# A helical minibinder against bacterial dihydrofolate reductase

An arginine stands out from a helix of bacterial dihydrofolate reductase, offering a binder both a charged tip for pairing and a long aliphatic stem for packing. Beside it lies a hydrophobic patch bordered by loops, the site covered by this 70-residue minibinder. All structures and outcomes here were computed, and nothing was measured experimentally.

Target sequence: MISMICAIGKNREIGFNQKLLWNLPEDMRHFVKVTSGHTVIMGEKTYQSIGKPLPNRKNIVVTLDKNFTAIGCDVRYSLEEVLSEYKNSTEEIFVIGGGTIYRLALPMADKLYLTLVDDAPEADTFFPDYAEFNQIISEEAMDNGQYKFKFVELTR

Starting binder: QTDEEMVEDLKARSKNALLIALLQAGFDEGDENLVDEAMRLYMKAKDHEEFLEYAISFMRRVMARRRARQ

Modelled complex:
């Protein structure tokens, strides 16, 4: 079972100049709670931003760079091959970014964990169009005094 | 894991990766007060260096707590 997890703005904004758009510790807490004990799949740039494997998870880093190293991670060279290994698995795995990885993974994804932030900031990186994920499994509204946002779970 | 190994591990992390590590430690301890503290320390820290200092202190407390259970 292939899931994707991401915080997005009103127009699917996810980043600007290789930086996150919001400082949302509540979203980080949600991320850890949802993904802990599960396999996570990320691109090279997302791994470089984190700097180390995420604890208590199998970390898969997908890259085209045959010389790329990430100690403590499973370095792979084809996102499609990795996702095909999990498509019919009962194990839930999480695609955690970045923008290119989300775009390439969306056609194979079964479930989306989106944090819908009520904001439309300037961005140069966007989450792919997810209109076909129109079945709401779960929805939880949050307001931390600075931002209004929702944790939503969606399927096709 | 020794104190020195823990400190070197934390030094290698971005500010967000530090927060994730502290949150994970709080969840592993089953202690919502630790999870809430990790969030407060992240918001309080003025920069990465200050948050790293908080994270080292936080993790020393968690490690001491774990050793007390053995």
């Amino acid at each position: 079972m292939i899931s994707m997890i991401c915080a997005i703005g009103k127009n699917r904004e996810i980043g600007f100049n290789q930086k996150l758009l919001w400082n949302l510790p509540e979203d980080m807490r949600h991320f850890v709670k949802v993904t802990s004990g599960h396999t996570v799949i990320m691109g090279e740039k997302t791994y470089q931003s984190i700097g180390k494997p995420l604890p208590n998870r199998k970390n898969i880093v997908v890259t085209l760079d045959k010389n790329f190293t990430a100690i403590g991670c499973d370095v792979r060279y084809s996102l499609e091959e990795v996702l095909s290994e999990y498509k019919n698995s009962t194990e839930e795995i999480f695609v955690i970014g970045g923008g290119t990885i989300y775009r390439l993974a969306l056609p194979m994804a079964d479930k989306l964990y989106l944090t819908l932030v009520d904001d439309a900031p300037e961005a140069d990186t966007f989450f792919p169009d997810y209109a076909e994920f129109n079945q709401i499994i779960s929805e939880e509204a949050m307001d931390n005094g600075q931002y209004k946002f929702k944790f939503v779970e969606l399927t096709r | 894991q020794t104190d020195e190994e823990m400190v070197e591990d934390l030094k290698a992390r971005s500010k967000n990766a530090l927060l994730i590590a502290l949150l994970q430690a709080g969840f592993d301890e089953g202690d919502e007060n630790l999870v809430d503290e990790a969030m407060r320390l992240y918001m309080k820290a003025k920069d990465h260096e200050e948050f790293l200092e908080y994270a080292i202190s936080f993790m020393r407390r968690v490690m001491a707590r774990r050793r007390a259970r053995q």

In the starting model, the binder's second helix laid Leu19, Ile20, Leu23 and Phe27 along the target helix bearing Met28, Arg29 and Val32. Its third helix met that arginine with Glu32, Val35, Asp36 and Met39, while the loop after its first helix hydrogen-bonded to the target backbone at Ser49, Ile50 and Pro53. Each candidate was made from the current lead, initially this design, and compared with it.

## F27Y and M39Y

Binder Phe27 rested on the target's Arg29, Val32 and Lys33, and binder Met39 on Pro25, Glu26 and Arg29. With both changed to tyrosine, the candidate ranked far lower. Tyr27 only grazed the target, and Tyr39 hydrogen-bonded to Glu26. Neither packed against Arg29, a plausible cost, though the blame could not be divided between them.

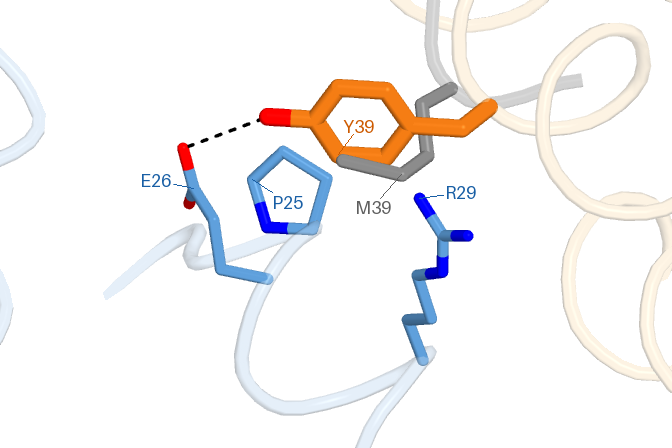
M39Y, with the old side chain in gray, the new one in orange, and target Pro25, Glu26 and Arg29 in blue. In every panel, a dashed line is a polar contact in that particular model; the discussion ignores those that don't recur across predictions.

## A12Y and L23W

Aromatic residues replaced binder Ala12, which touched target Lys52, and Leu23, which sat against target Met28, Arg29 and Val32. The modelled interface deteriorated sharply, leaving no reliable binding pose. Either ring may have been too bulky for its place.

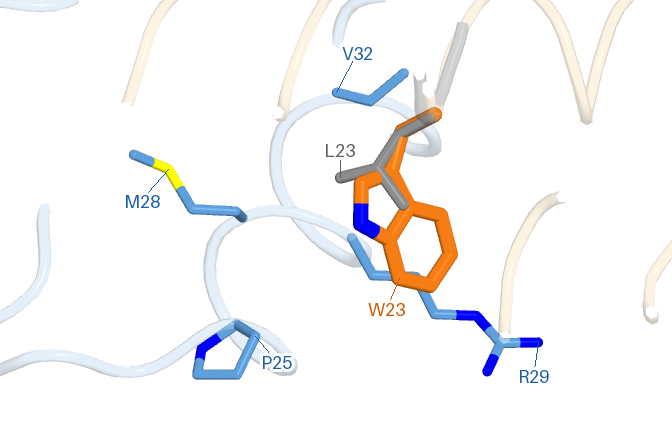
L23W superimposed on the earlier design's pose, beside target Pro25, Met28, Arg29 and Val32.

## N16E

Asn16, near the start of the binder's second helix, touched target Met28. Glutamate there ranked higher, and this candidate became the current lead. Glu16 kept Met28 and also reached target Leu20. No salt bridge appeared, so the extra length may have mattered more than the charge.

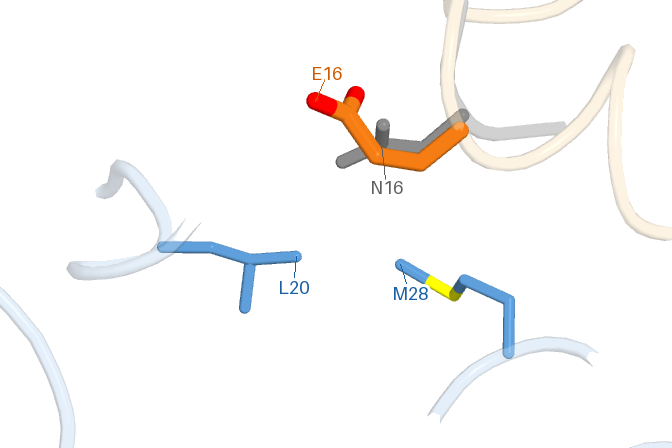
N16E with target Leu20 and Met28.

## D9E and D28F

In the current lead, binder Asp9 only brushed target Lys52, while Asp28 hydrogen-bonded to target Asn56. Changed to glutamate and phenylalanine respectively, they gave a candidate that ranked far lower and could not be placed with confidence. A phenylalanine side chain cannot make that hydrogen bond, but neither mutation was tested alone.

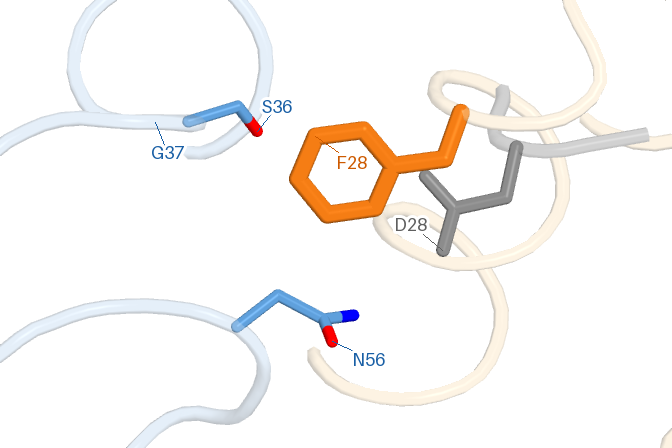
D28F near target Ser36, Gly37 and Asn56.

## L19W and L23F

Both binder leucines touched target Met28, with Leu19 also covering target Pro25, and Leu23 target Arg29 and Val32. When they became tryptophan and phenylalanine, the modelled interface deteriorated badly. No dependable pose emerged, perhaps because larger rings on successive turns held the binder's helix away from the target's.

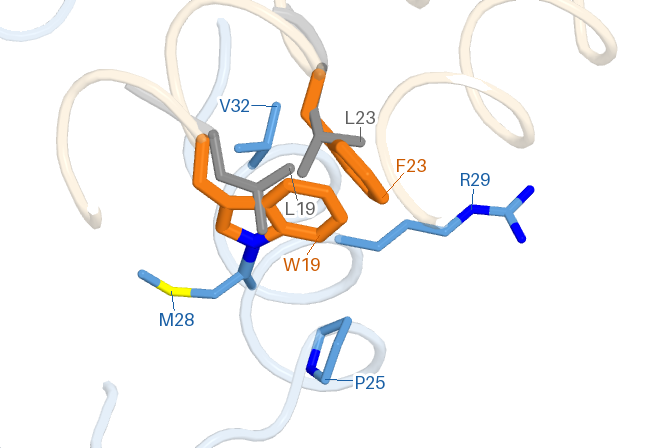
L19W and L23F against target Pro25, Met28, Arg29 and Val32.

## D9E and M39Y

This candidate lengthened binder Asp9, at the fringe of target Lys52, and put tyrosine in place of Met39, which lay across target Pro25, Glu26 and Arg29. It ranked far below the current lead. Its placement was too uncertain for contacts to explain why.

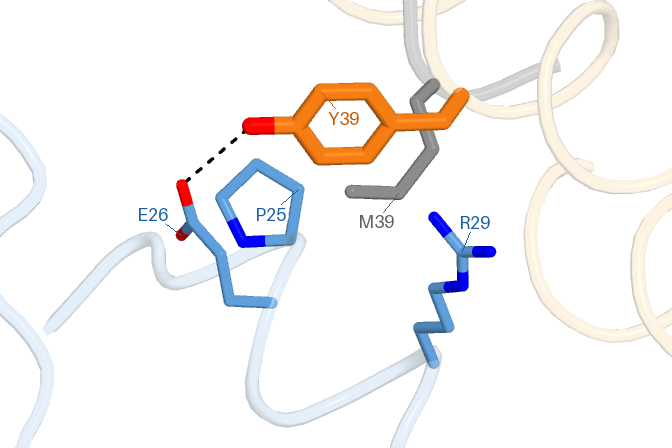
M39Y beside target Pro25, Glu26 and Arg29.

## M39Y

Here the only mutation was at binder Met39, over target Pro25, Glu26 and Arg29. Tyrosine by itself made the modelled interface deteriorate greatly. It again hydrogen-bonded to Glu26 and gave up Arg29, suggesting that the polar contact was a poor exchange for methionine's flexible fit against the arginine.

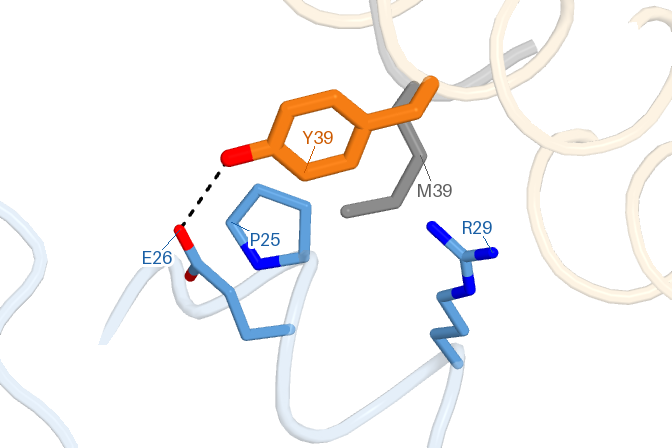
The single mutation M39Y with target Pro25, Glu26 and Arg29.

## I20W

Binder Ile20 occupied the hydrophobic patch formed by target Met28, Phe31, Val32 and Leu54. With tryptophan there, the ranking was essentially unchanged, and isoleucine stayed. Trp20 had the same partners, but binder Ala12 and Arg13 stopped packing against target Lys52, and Arg13 lost its hydrogen bond to target Pro53. The patch seemed to accept the ring at some expense to neighbouring contacts.

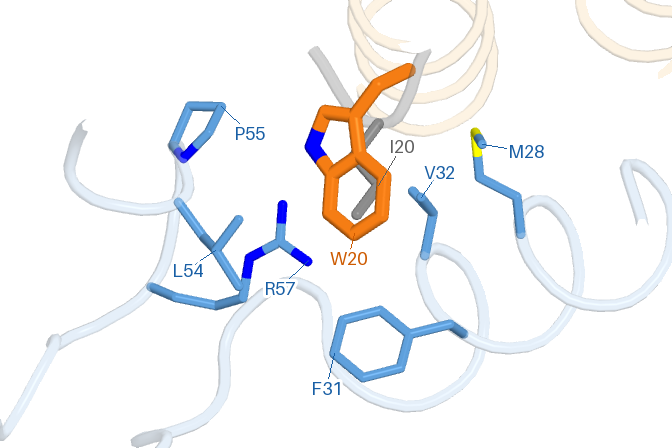
I20W among target Met28, Phe31, Val32, Leu54, Pro55 and Arg57.

## D9H and L19F

Histidine replaced binder Asp9, which skimmed target Lys52, and phenylalanine replaced Leu19, which covered target Pro25 and Met28. The candidate ranked about level and was not carried forward. His9 found no lasting partner, Phe19 kept the leucine's, and some contacts with the target's Ile50 to Pro53 stretch slipped. Position 19 apparently had room for a modest ring.

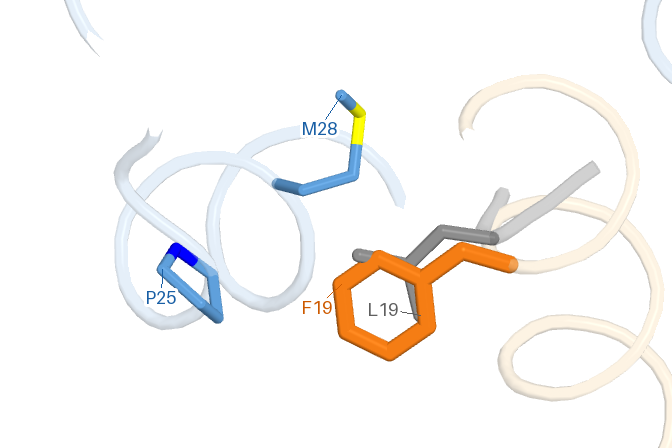
L19F over target Pro25 and Met28.

## L23K

Lysine was substituted for binder Leu23, between target Met28, Arg29 and Val32. The modelled interface deteriorated severely, and the binder had no convincing pose. Burying a positive charge on a nonpolar surface, next to an arginine, was probably too costly.

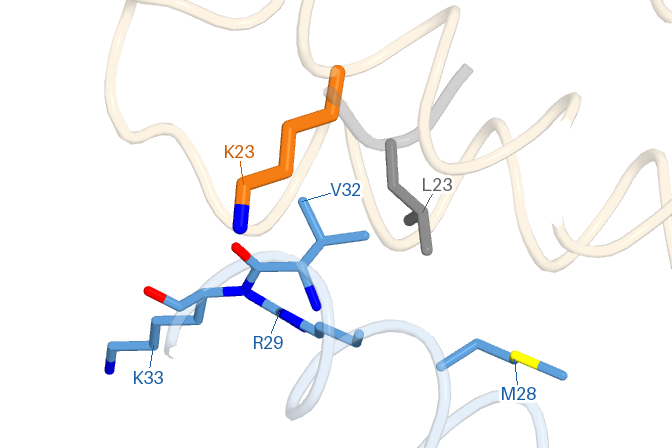
L23K overlaid on the earlier design's pose, with target Met28, Arg29, Val32 and Lys33.

## A12Y and L23Q

Binder Ala12, against target Lys52, became tyrosine, while Leu23, against target Met28, Arg29 and Val32, became glutamine. The pair ranked much lower, without a trustworthy pose. A polar amide would be expected to suit the leucine's surroundings poorly, although Tyr12 may have contributed.

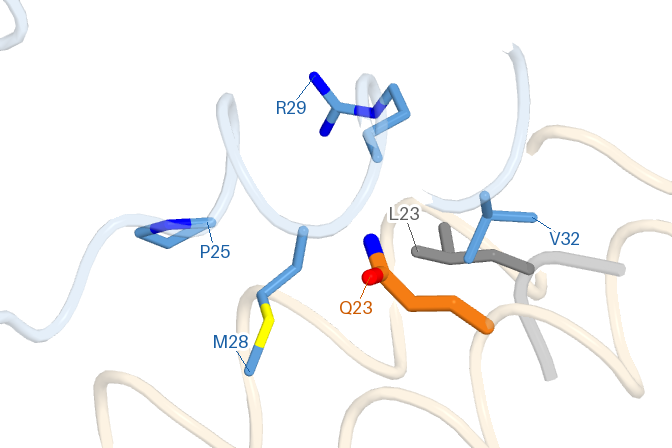
L23Q near target Pro25, Met28, Arg29 and Val32.

## I20S and F27L

Serine took over from binder Ile20 in the patch around target Phe31 and Leu54, and leucine from Phe27 over target Arg29, Val32 and Lys33. A large deterioration of the modelled interface followed, with no well-defined placement. Leaving the patch with only a small polar side chain seems the likelier cause, but the mutations were not separated.

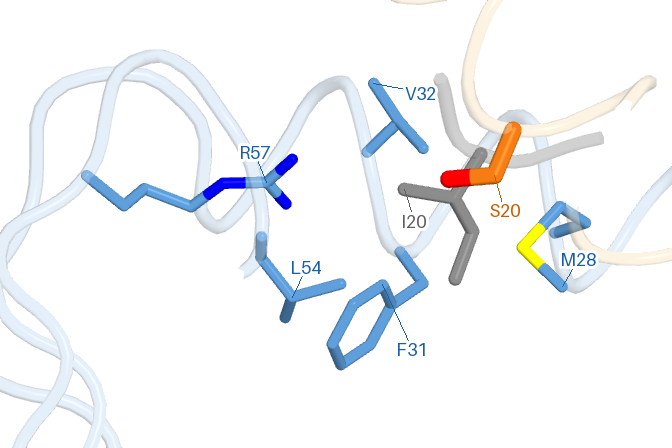
I20S with target Met28, Phe31, Val32, Leu54 and Arg57.

## L23D

This mutation put an acid where binder Leu23 met target Met28, Arg29 and Val32. The candidate ranked far lower and yielded no credible pose. Despite the nearby arginine, a short carboxylate presumably could neither replace the leucine's packing nor repay the cost of shedding water.

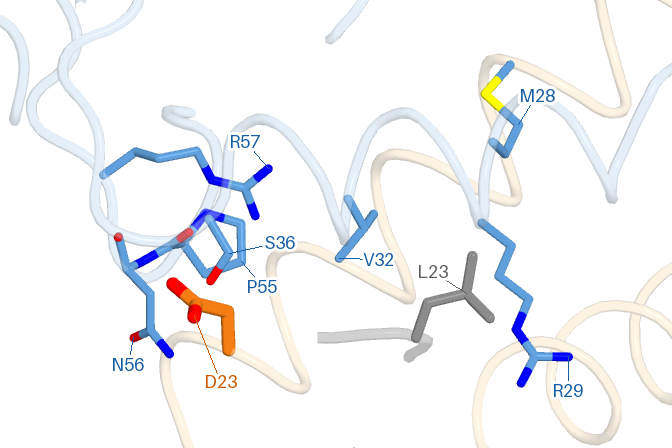
L23D placed on the earlier design's pose, with target residues including Met28, Arg29, Val32 and Arg57.

## F27M

Binder Phe27, lying over target Arg29, Val32 and Lys33, was changed to methionine. The modelled interface improved, and F27M joined N16E in the current lead. Met27 held Arg29 and Val32 but not Lys33 in this model. No added contact explains the gain; a flexible chain may simply have fitted more easily than a rigid ring.

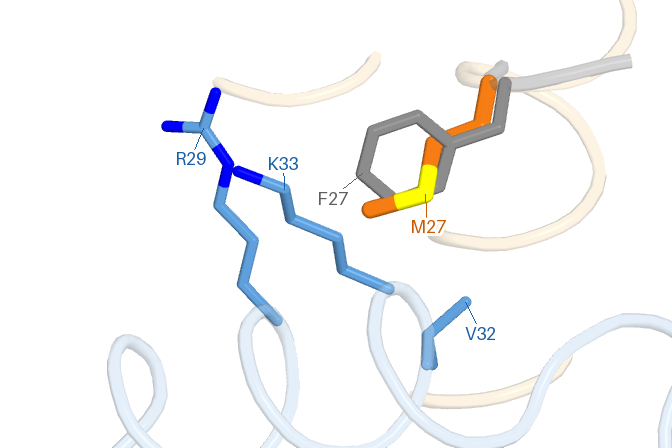
F27M alongside target Arg29, Val32 and Lys33.

## A17Q

The methyl group of binder Ala17 touched target Ile50. Extending it to glutamine sent the candidate much lower in rank. Gln17 still met Ile50, and binder Asp9 gained a salt bridge to target Lys52. However, binder Ser14 lost its hydrogen bonds to the target backbone, and Ile20 parted from target Met28, as though the longer side chain had wedged the surfaces apart.

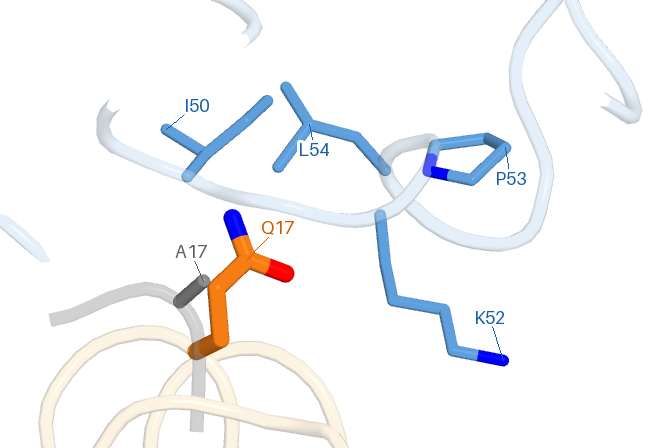
A17Q next to target Ile50, Lys52, Pro53 and Leu54.

## R13Y

In the binder's loop, Arg13 leaned on target Lys52 and hydrogen-bonded to the backbone of target Pro53. Tyrosine left the ranking about where it was and was not kept. It preserved both interactions, and binder Asp9 paired with Lys52, so the arginine's charge appeared dispensable.

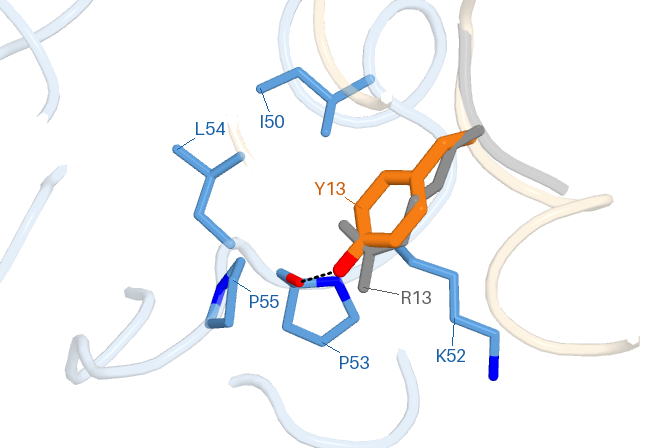
R13Y by target Ile50, Lys52, Pro53, Leu54 and Pro55.

## A21V and D36E

Binder Ala21 scarcely reached target Pro55, and Asp36 by now made only glancing contact with target Arg29. With valine and glutamate in their places, the candidate ranked higher and became the current lead. Val21 packed against Pro55, whereas Glu36 had no consistent target partner. Filling the space beside the proline is the more evident explanation, though the gain belongs to the pair.

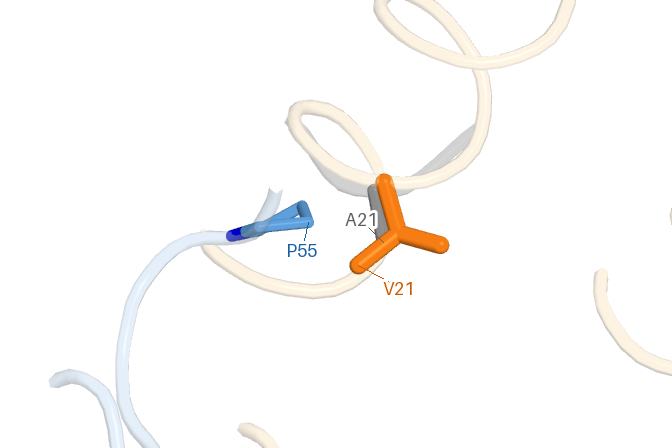
A21V facing target Pro55.

## I20F

Phenylalanine was tried in place of binder Ile20, amid target Met28, Phe31, Val32 and Leu54. The modelled interface deteriorated. The ring kept those partners and added target Pro55 and Arg57, and binder Glu36 paired with target Arg29. Yet binder Ser14 lost its hydrogen bonds and Glu16 left target Met28. As with tryptophan, extra bulk seemed to disturb the binder's loop, here at a net cost.

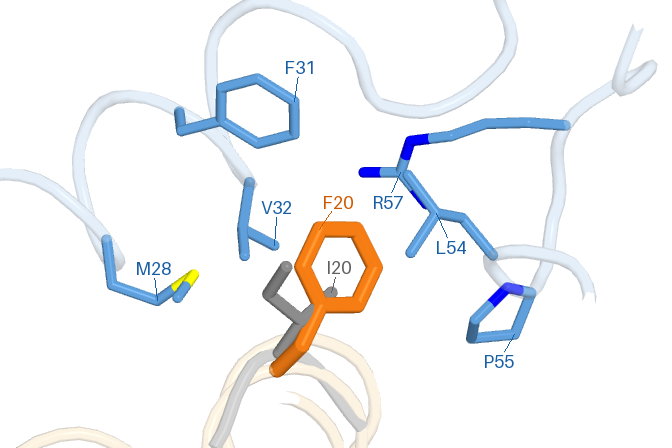
I20F among target Met28, Phe31, Val32, Leu54, Pro55 and Arg57.

## L23M

Methionine replaced binder Leu23 against target Met28, Arg29 and Val32. The candidate ranked lower, so leucine remained. Met23 touched the same residues, but binder Ser14 lost its backbone hydrogen bond to target Ile50, and Met27 came off target Arg29. Leucine's branched shape probably mattered as well as its hydrophobicity.

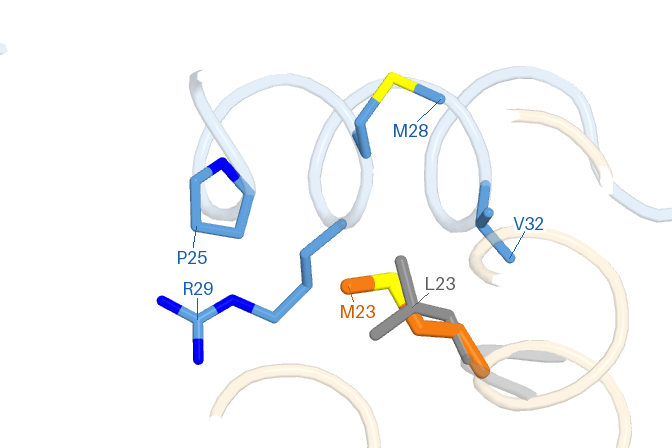
L23M with target Pro25, Met28, Arg29 and Val32.

## N16E, A21V, F27M and D36E together

The best design overall carried these four mutations. It ranked far higher than the start, with a confidently predicted interface. In its final model, binder Met27 also touched target Lys33 and Glu16 packed only against target Met28, so such edge contacts deserve cautious interpretation.

Final binder: QTDEEMVEDLKARSKEALLIVLLQAGMDEGDENLVEEAMRLYMKAKDHEEFLEYAISFMRRVMARRRARQ

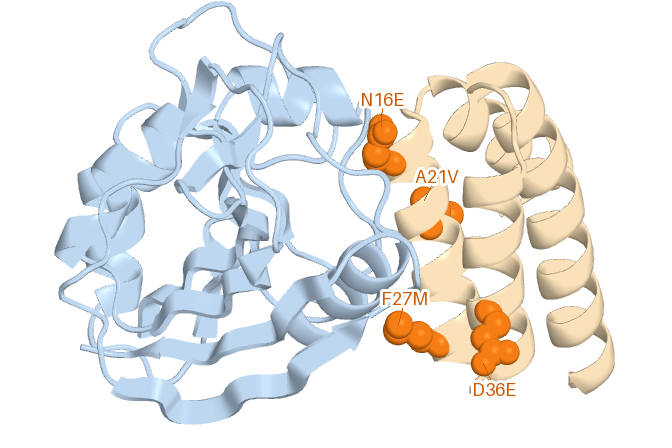
The whole final complex, with the target pale blue, the binder pale orange, and the side chains changed by N16E, A21V, F27M and D36E as orange spheres.

## What this target wants from a binder

The predictions favor a helix with closely fitted, medium-sized hydrophobic side chains. At the centre, they prefer leucine at binder position 23, against target Met28, Arg29 and Val32, and isoleucine at 20, where tryptophan only drew level. Around target Arg29 they favor methionine at binder positions 27 and 39. At the margins they favor glutamate at 16, a small residue at 17, and valine at 21 against target Pro55, the last tested only with D36E. Positions 13 and 19 appeared more forgiving.

The best model also kept its polar framework: binder Ser14 on the target backbone at Ser49 and Ile50, Gln24 with target Ser36 and Arg57, Glu32 with target Arg29, and Tyr42 with target Asn23. Those binder positions were never mutated, so their importance is inferred from contacts alone.

The predictions argue against charge at binder position 23, tyrosine at 39, and bulk at 17 or 20 that pulls Ser14 off the target backbone. Aromatic residues or glutamine at 23 and serine at 20 were also disfavored, though only in paired mutations.